Tuning a nanobody against an archaeal DUF5611 protein

The target, a DUF5611 domain-containing protein from Archaea: MRLYDFKRGHKKTLDDIASIMEELFGEVRSEEGRLIASYGALEKIEVWLEGSKMAVETTSKRVDNATAQDTLKRWNEFLFCVTGYTAKERKKKMSKT

The starting nanobody: QVQLQESGGGLVQAGGSLRLSCAASGSIFSVIMMGWYRQAPGKEREFVAGIIRRRVTNYADSVKGRFTISRDNDTVYLQMNSLKPEDTAVYYCAAYQPSPGNGGEIIVYWGQGTQVTVSS

Modelled complex:
Amino acid sequence: MRLYDFKRGHKKTLDDIASIMEELFGEVRSEEGRLIASYGALEKIEVWLEGSKMAVETTSKRVDNATAQDTLKRWNEFLFCVTGYTAKERKKKMSKT
Amino acid sequence: QVQLQESGGGLVQAGGSLRLSCAASGSIFSVIMMGWYRQAPGKEREFVAGIIRRRVTNYADSVKGRFTISRDNDTVYLQMNSLKPEDTAVYYCAAYQPSPGNGGEIIVYWGQGTQVTVSS
């Protein structure tokens, strides 16, 4: 499980996140307060809210290199669109702990 | 490589409306998001509204129900209704584009800003 902070002013509801997941990953279903999708190398993407943070759980499968690169690109787009932090900004935040 | 030009700012009385425009030009390859930010004197720049690709919109809580973002090709608009003195700020357009040829690192481009002043 990974927890992601929202950048100031970028807080999202679960419904907001569902719309973003649908745009980027395709079909999204909701089960017991969790959003569930799949995309590329990510066999299962589970997303929910824990307090003021987005919680994420993923399961991966083996794929070819082109699919893996596309998956990483789409994943970074998702995290940015939801949280407002780029991958570079997230890495910088983590290295300060 | 991407240039953003805002227009539509100005002075308006509380309760009034303004429509901001932002035209993107240059080497537009694959813009994932366009949006509006604002900065009031002595405050940090804050998110106002964004549109992902062409249709998925998100708003800051302080503007929900009053502001509407829309996009037509490479131009993004912000319709601002029921304006309040606390909406007074410089409004900046932003565009977010994945870098070509690397793992989708997002590059942000900013406009010069347009002043919105809401008098009481």
């Amino acid at each position: 499980m990974r927890l992601y902070d929202f950048k100031r002013g970028h807080k999202k509801t679960l419904d907001d996140i569902a719309s973003i997941m649908e745009e980027l990953f395709g079909e999204v279903r909701s089960e017991e307060g969790r959003l569930i999708a799949s995309y590329g190398a990510l066999e299962k993407i589970e997303v929910w809210l824990e307090g003021s943070k987005m919680a994420v759980e993923t399961t991966s499968k083996r794929v070819d290199n082109a699919t893996a690169q596309d998956t990483l690109k789409r994943w970074n787009e998702f995290l940015f669109c939801v949280t407002g932090y780029t991958a570079k900004e997230r890495k910088k935040k983590m290295s300060k702990t | 490589q991407v240039q953003l030009q805002e227009s539509g700012g100005g002075l308006v009385q509380a309760g009034g409306s303004l429509r901001l425009s932002c035209a993107a030009s240059g080497s537009i390859f694959s813009v994932i998001m366009m949006g509006w930010y604002r900065q009031a004197p002595g405050k940090e720049r804050e998110f106002v509204a964004g549109i992902i690709r062409r249709r998925v919109t998100n708003y800051a809580d302080s503007v929900k129900g009053r502001f509407t973002i829309s996009r037509d090709n490479d131009t993004v608009y912000l319709q601002m209704n029921s304006l309040k003195p606390e909406d007074t700020a410089v409004y900046y357009c932003a565009a977010y584009q994945p870098s070509p040829g690397n793992g989708g690192e997002i590059i942000v481009y900013w406009g010069q800003g347009t002043q919105v002043t809401v008098s009481s």

The site combines helical target residues, including Ile20, Glu23, Lys73, Glu77 and Phe80, with loop residues such as His10, Lys12 and Thr86. Numbering is sequential along each chain, without an antibody scheme. All structures and binding outcomes here are computational predictions, and none comes from an assay.

Each step mutates the running best, initially the starting nanobody, and is compared with it. Mutated residues are the binder's, and the partners they touch are the target's.

Problem: Arg55 in CDR2 forms a salt bridge with target Glu23. In CDR3, Tyr96 rests on Phe80 and Glu105 grazes Lys88. What does R55E+Y96L+E105R do?

Solution: Computed binding goes down, and no reliable pose emerges. Both charge reversals could set like charges together, and an aromatic ring is lost, but the effects cannot be separated.

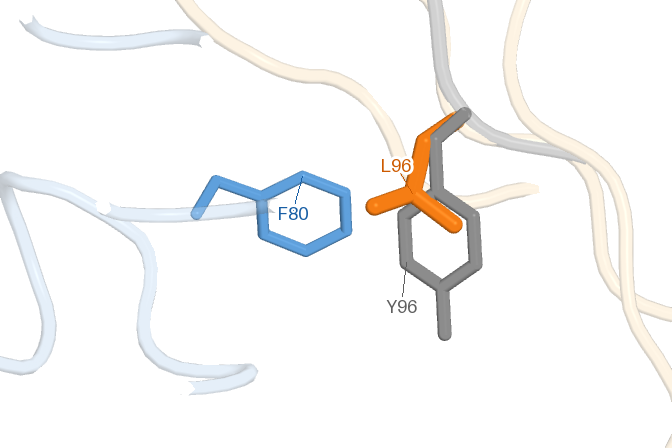
Y96L is laid onto the earlier pose beside Phe80, with the old side chain gray, the new one orange and target residues blue. Dashes in these pictures mark polar contacts in a single prediction; the discussion ignores those that don't recur across predictions.

Problem: In CDR3, Tyr96 touches target Phe80, Pro98 meets Lys73, and Gly104 skims Lys73. How does Y96F+P98S+G104E fare?

Solution: Computed binding goes up, making this the running best. Phe96 stays on Phe80, and Ser98 hydrogen-bonds to Glu77. Glu104 gains a salt bridge with Lys91 and backbone hydrogen bonds with Ala87 and Lys88. The loop may fit better, though this step credits no single mutation.

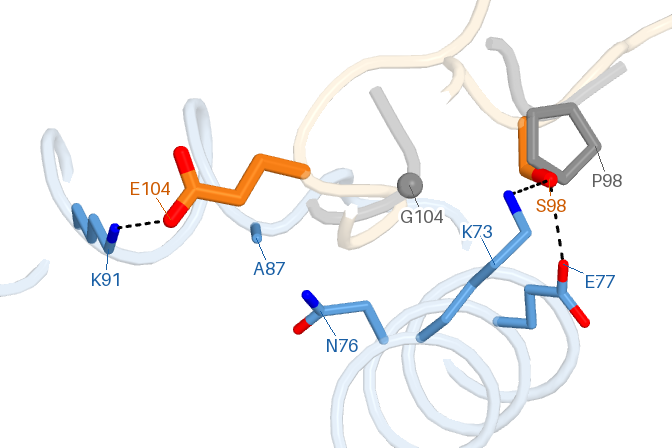
G104E and P98S appear with target Lys73, Asn76, Glu77, Ala87 and Lys91, the old binder laid onto the new pose.

Problem: Ile106 in CDR3 lies against target Phe80 and Thr86. Does I106L matter?

Solution: Computed binding holds steady, so Ile106 stays. Leucine keeps both contacts, probably because it is equally large and nonpolar.

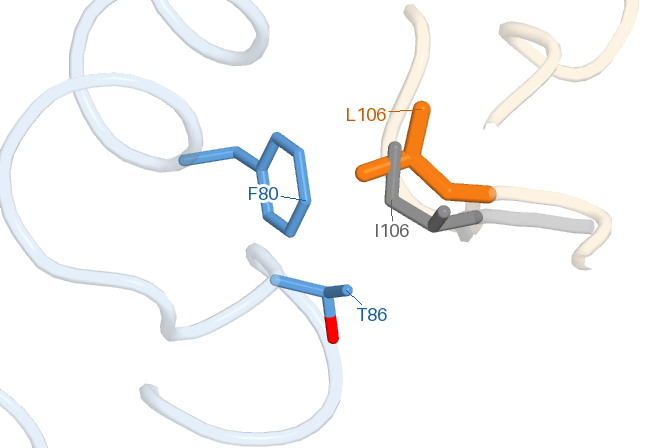
I106L is shown with target Phe80 and Thr86.

Problem: In CDR3, Pro100 has no lasting contact, Gly101 brushes target Gln69 and Lys73, and Ile106 touches Phe80 and Thr86. What follows from P100Y+G101P+I106W?

Solution: Computed binding goes down sharply, leaving no dependable pose. Tryptophan may be too bulky, or moving the proline may distort the loop.

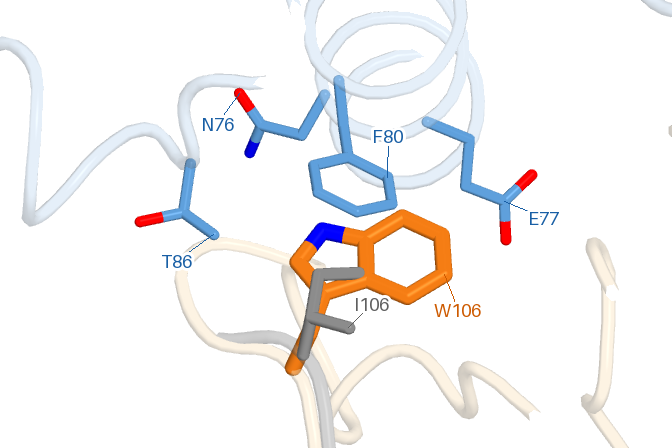
I106W is shown with target Asn76, Glu77, Phe80 and Thr86.

Problem: Ile32 in CDR1 touches target Glu77 and Phe80, Phe96 meets Phe80, and Ser98 hydrogen-bonds to Glu77. What about I32R+F96M+S98K?

Solution: Down goes computed binding, by a large margin, and the pose becomes uncertain. Two long positive side chains may crowd the patch despite Glu77's opposite charge, and losing the ring could also contribute.

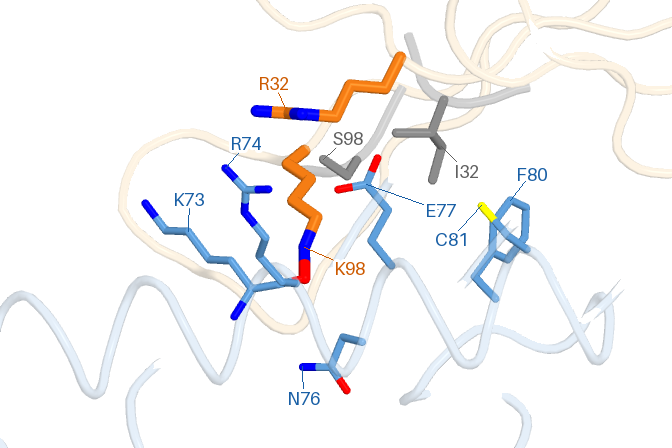
I32R and S98K appear with target Lys73, Arg74, Asn76, Glu77, Phe80 and Cys81.

Problem: Ser99 in CDR3 only grazes target Lys73. What happens with S99E?

Solution: Computed binding is about the same, and Ser99 remains. The glutamate also just skims Lys73, apparently too peripheral to form a salt bridge.

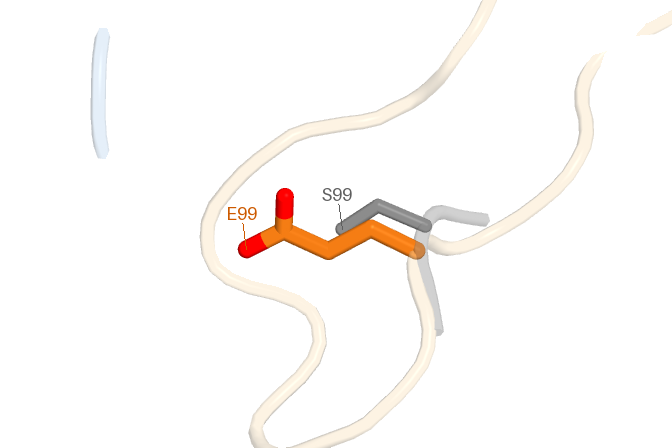
S99E is shown with no target residue near enough to draw.

Problem: Ile52 in CDR2 sits against target Ile20 and Cys81. How does I52V compare?

Solution: Computed binding goes up, and Val52 joins the running best. It keeps only the Cys81 contact, so the smaller side chain may simply fit a tight space more easily.

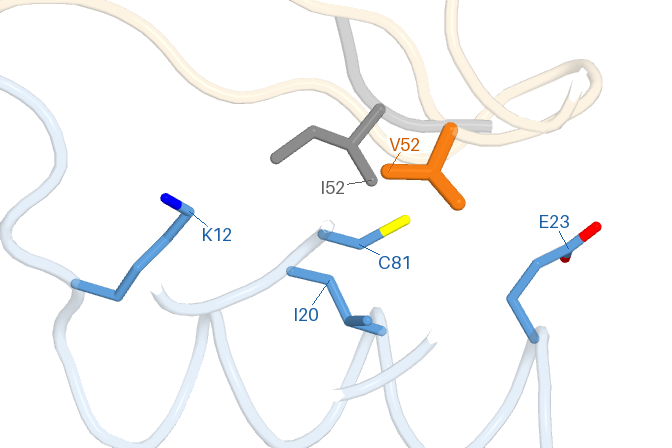
I52V is shown with target Lys12, Ile20, Glu23 and Cys81.

Problem: Ser98 touches and hydrogen-bonds to target Glu77. What does S98H bring?

Solution: No clear change in computed binding results, so serine stays. Histidine keeps the hydrogen bond and reaches Lys73. Binder Arg53 and Lys64 gain salt bridges while binder Asn102 loses contacts, and these shifts may cancel.

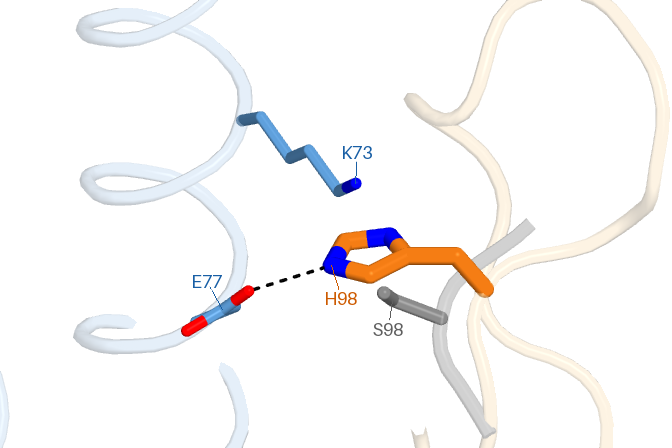
S98H is shown with target Lys73 and Glu77.

Problem: Met34 in CDR1 makes no consistent target contact. What is the effect of M34I?

Solution: Computed binding goes up, and Ile34 is carried forward. It has no consistent contact either, so the interface does not explain the gain. It may support the nanobody's own fold.

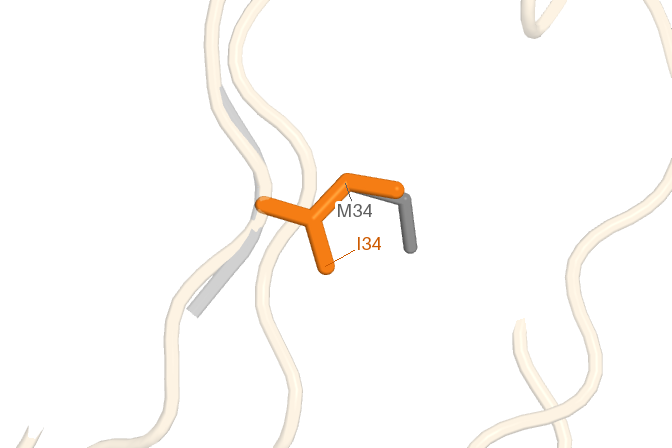
M34I is shown with no target residue within drawing range.

Problem: Asn102 in CDR3 touches target Leu72, and its backbone hydrogen-bonds to Asn76. How does N102L do?

Solution: The mutation sends computed binding down. Leucine keeps both interactions and adds Gln69, so contacts do not account for the loss. Asparagine may better suit the loop's shape.

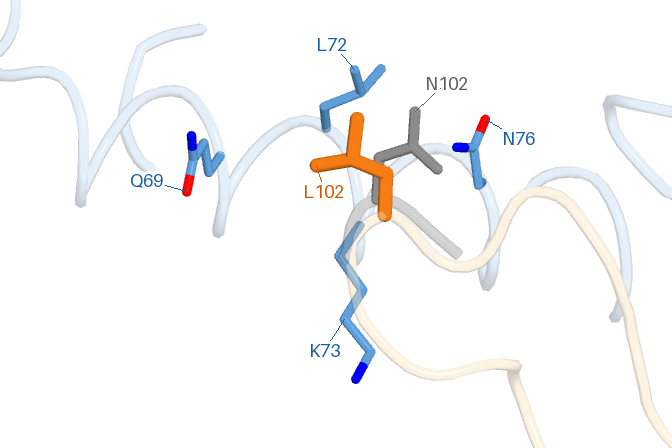
N102L is shown with target Gln69, Leu72, Lys73 and Asn76.

Problem: Arg53 in CDR2 lies along target Glu23 and Leu24, near the like-charged Arg74. What comes of R53K?

Solution: Computed binding stays level, and Arg53 is kept. Lysine loses Leu24 but still meets Glu23 and remains near Arg74, suggesting that either long positive side chain serves.

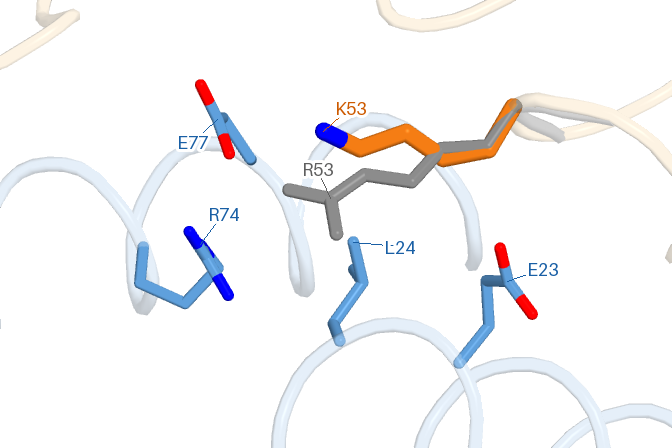
R53K is shown with target Glu23, Leu24, Arg74 and Glu77.

Problem: Phe96 rests on target Phe80. What happens when F96Y restores the starting residue?

Solution: Computed binding goes down steeply. Tyrosine still touches Phe80, so its added hydroxyl is the likely cost, perhaps through burial without a partner. This suggests that Phe96 contributed to the second step's gain.

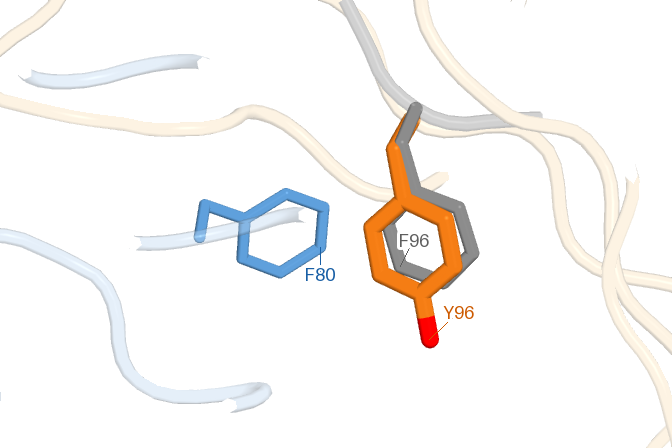
F96Y is shown with target Phe80.

Problem: Val52 touches target Cys81. Where does V52M lead?

Solution: Computed binding goes down, although methionine reaches Ile20, Glu23 and Leu24 as well as Cys81. With valine also ahead of isoleucine, this position appears to favor compactness over extra contacts.

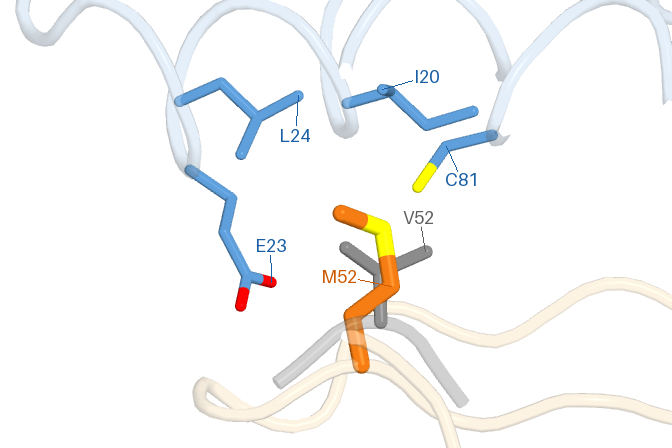
V52M is shown with target Ile20, Glu23, Leu24 and Cys81.

Problem: Arg54 in CDR2 makes only glancing contact with target Glu23. What does R54F change?

Solution: With phenylalanine, computed binding goes down. The ring finds no stable partner, and a positive charge near acidic Glu23 may have been useful even at a distance.

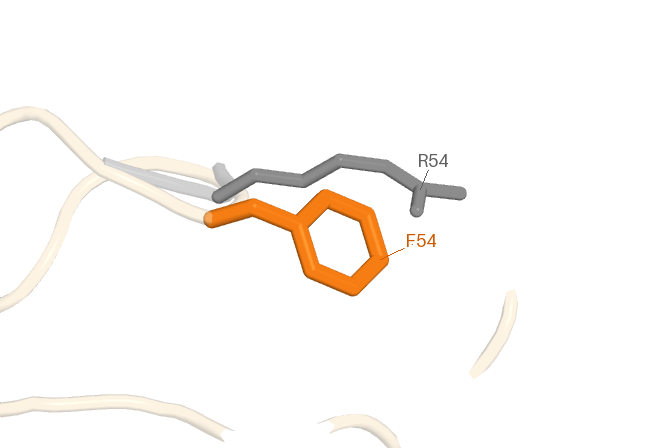
R54F is shown with no target residue close enough to include.

Problem: Arg53 contacts target Glu23 and Leu24, close to positive Arg74. How does R53G turn out?

Solution: Computed binding goes down. Glycine removes the like-charge pairing but makes no lasting contact. Since lysine was tolerated, reach and charge toward Glu23 probably outweigh any repulsion.

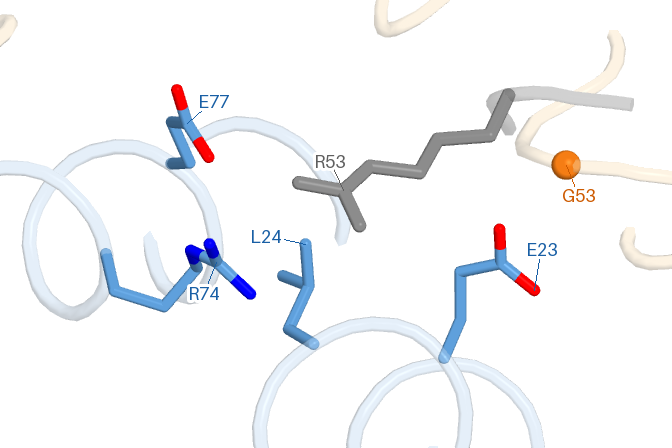
R53G is shown with target Glu23, Leu24, Arg74 and Glu77.

Problem: Gly103 in CDR3 brushes target Lys73 and Asn76. What does G103P do?

Solution: Computed binding goes up, giving a new running best. Proline settles against Leu72 and Lys73, and the pose shifts: binder Ile32 gains Cys81, Met33 gains Phe80, and Val52 gains Ile20. The ring probably stiffens the loop while adding nonpolar surface.

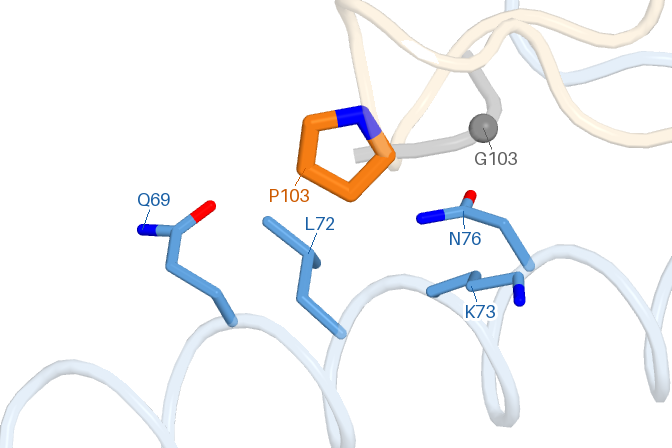
G103P is shown with target Gln69, Leu72, Lys73 and Asn76.

Problem: Val56 in CDR2 now touches target Lys12, Asp16 and Ile20. What is the result of V56T?

Solution: Computed binding goes down. Threonine meets Ser19, Ile20 and Glu23, hydrogen-bonding to the last, but binder Arg53 loses its Glu23 salt bridge, and Ile32 and Val52 each lose a contact. The hydroxyl may pull CDR2 into a poorer arrangement.

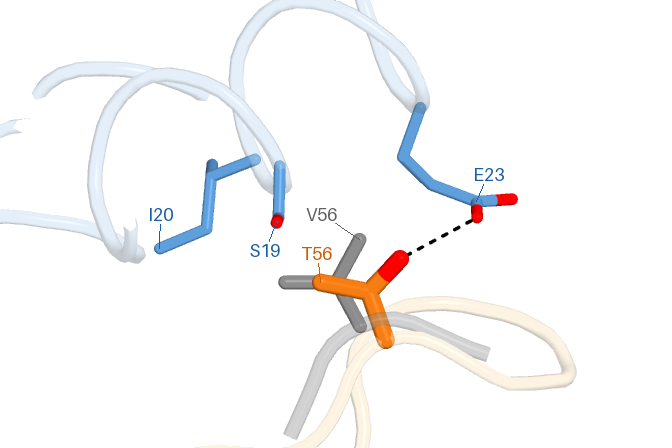
V56T appears with target Ser19, Ile20 and Glu23, the old binder laid onto the new pose.

Problem: Ile32 lies against target Glu77, Phe80 and Cys81. Does I32V make a difference?

Solution: Computed binding scarcely moves, and Ile32 stays. Valine keeps the same partners, so the extra carbon seems dispensable.

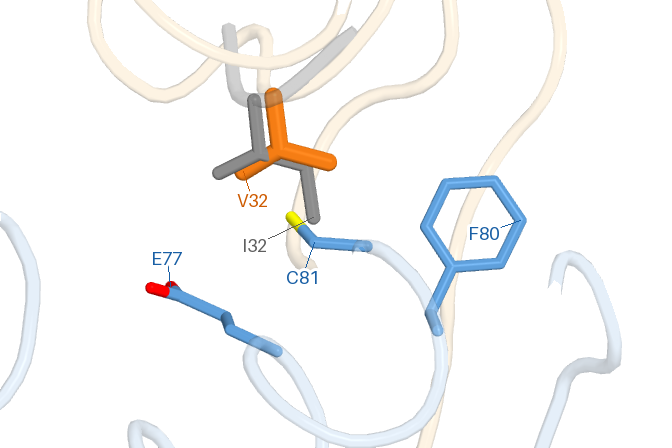
I32V is shown with target Glu77, Phe80 and Cys81.

Problem: Met33 in CDR1 leans on target Phe80. How does M33L fare?

Solution: For leucine, computed binding goes down. The Phe80 contact persists, leaving the cause unclear, though unbranched methionine may adapt better to the ring.

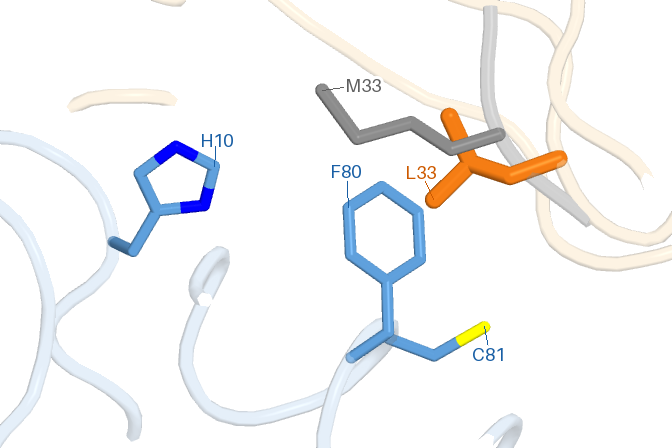
M33L is shown with target His10, Phe80 and Cys81.

The best design overall carries M34I+I52V+Y96F+P98S+G103P+G104E. Its predicted binding is far better than the start's, and its interface is modelled with confidence.

Its sequence is: QVQLQESGGGLVQAGGSLRLSCAASGSIFSVIMIGWYRQAPGKEREFVAGIVRRRVTNYADSVKGRFTISRDNDTVYLQMNSLKPEDTAVYYCAAFQSSPGNPEEIIVYWGQGTQVTVSS

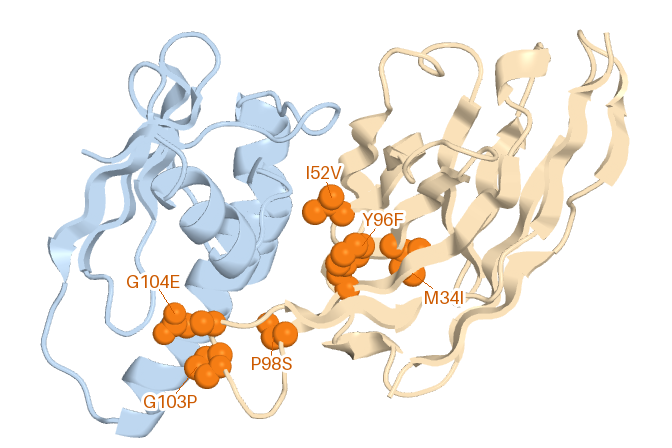
The final complex has the target pale blue, the binder pale orange, and side chains that differ from the start as orange spheres.

The predictions favor a nonpolar cluster around target Phe80: binder Phe96, Met33, isoleucine or valine at 32, and isoleucine or leucine at 106. Beside target Ile20 and Cys81 they favor compact Val52, with Val56 also against Ile20. Binder Phe47 and Asn58, never varied, hold the target loop around His10.

Around this core, target Glu23 suits a long positive side chain at binder 53 and a neighboring Arg54. Target Glu77 takes a hydrogen bond from serine or histidine at 98, and target Leu72 and Lys73 suit Pro103. Binder Glu104 ends up against Leu72 and Asn76, though it was never tested alone. Away from the contacts, Ile34 and the retained Asn102 are favored for reasons that remain uncertain.

The predictions argue against hydroxyls at binder 96 and 56, a longer side chain at 52, glycine at 53, phenylalanine at 54, and leucine at 33 or 102. On this target, fit appears to matter more than the number of residues touched.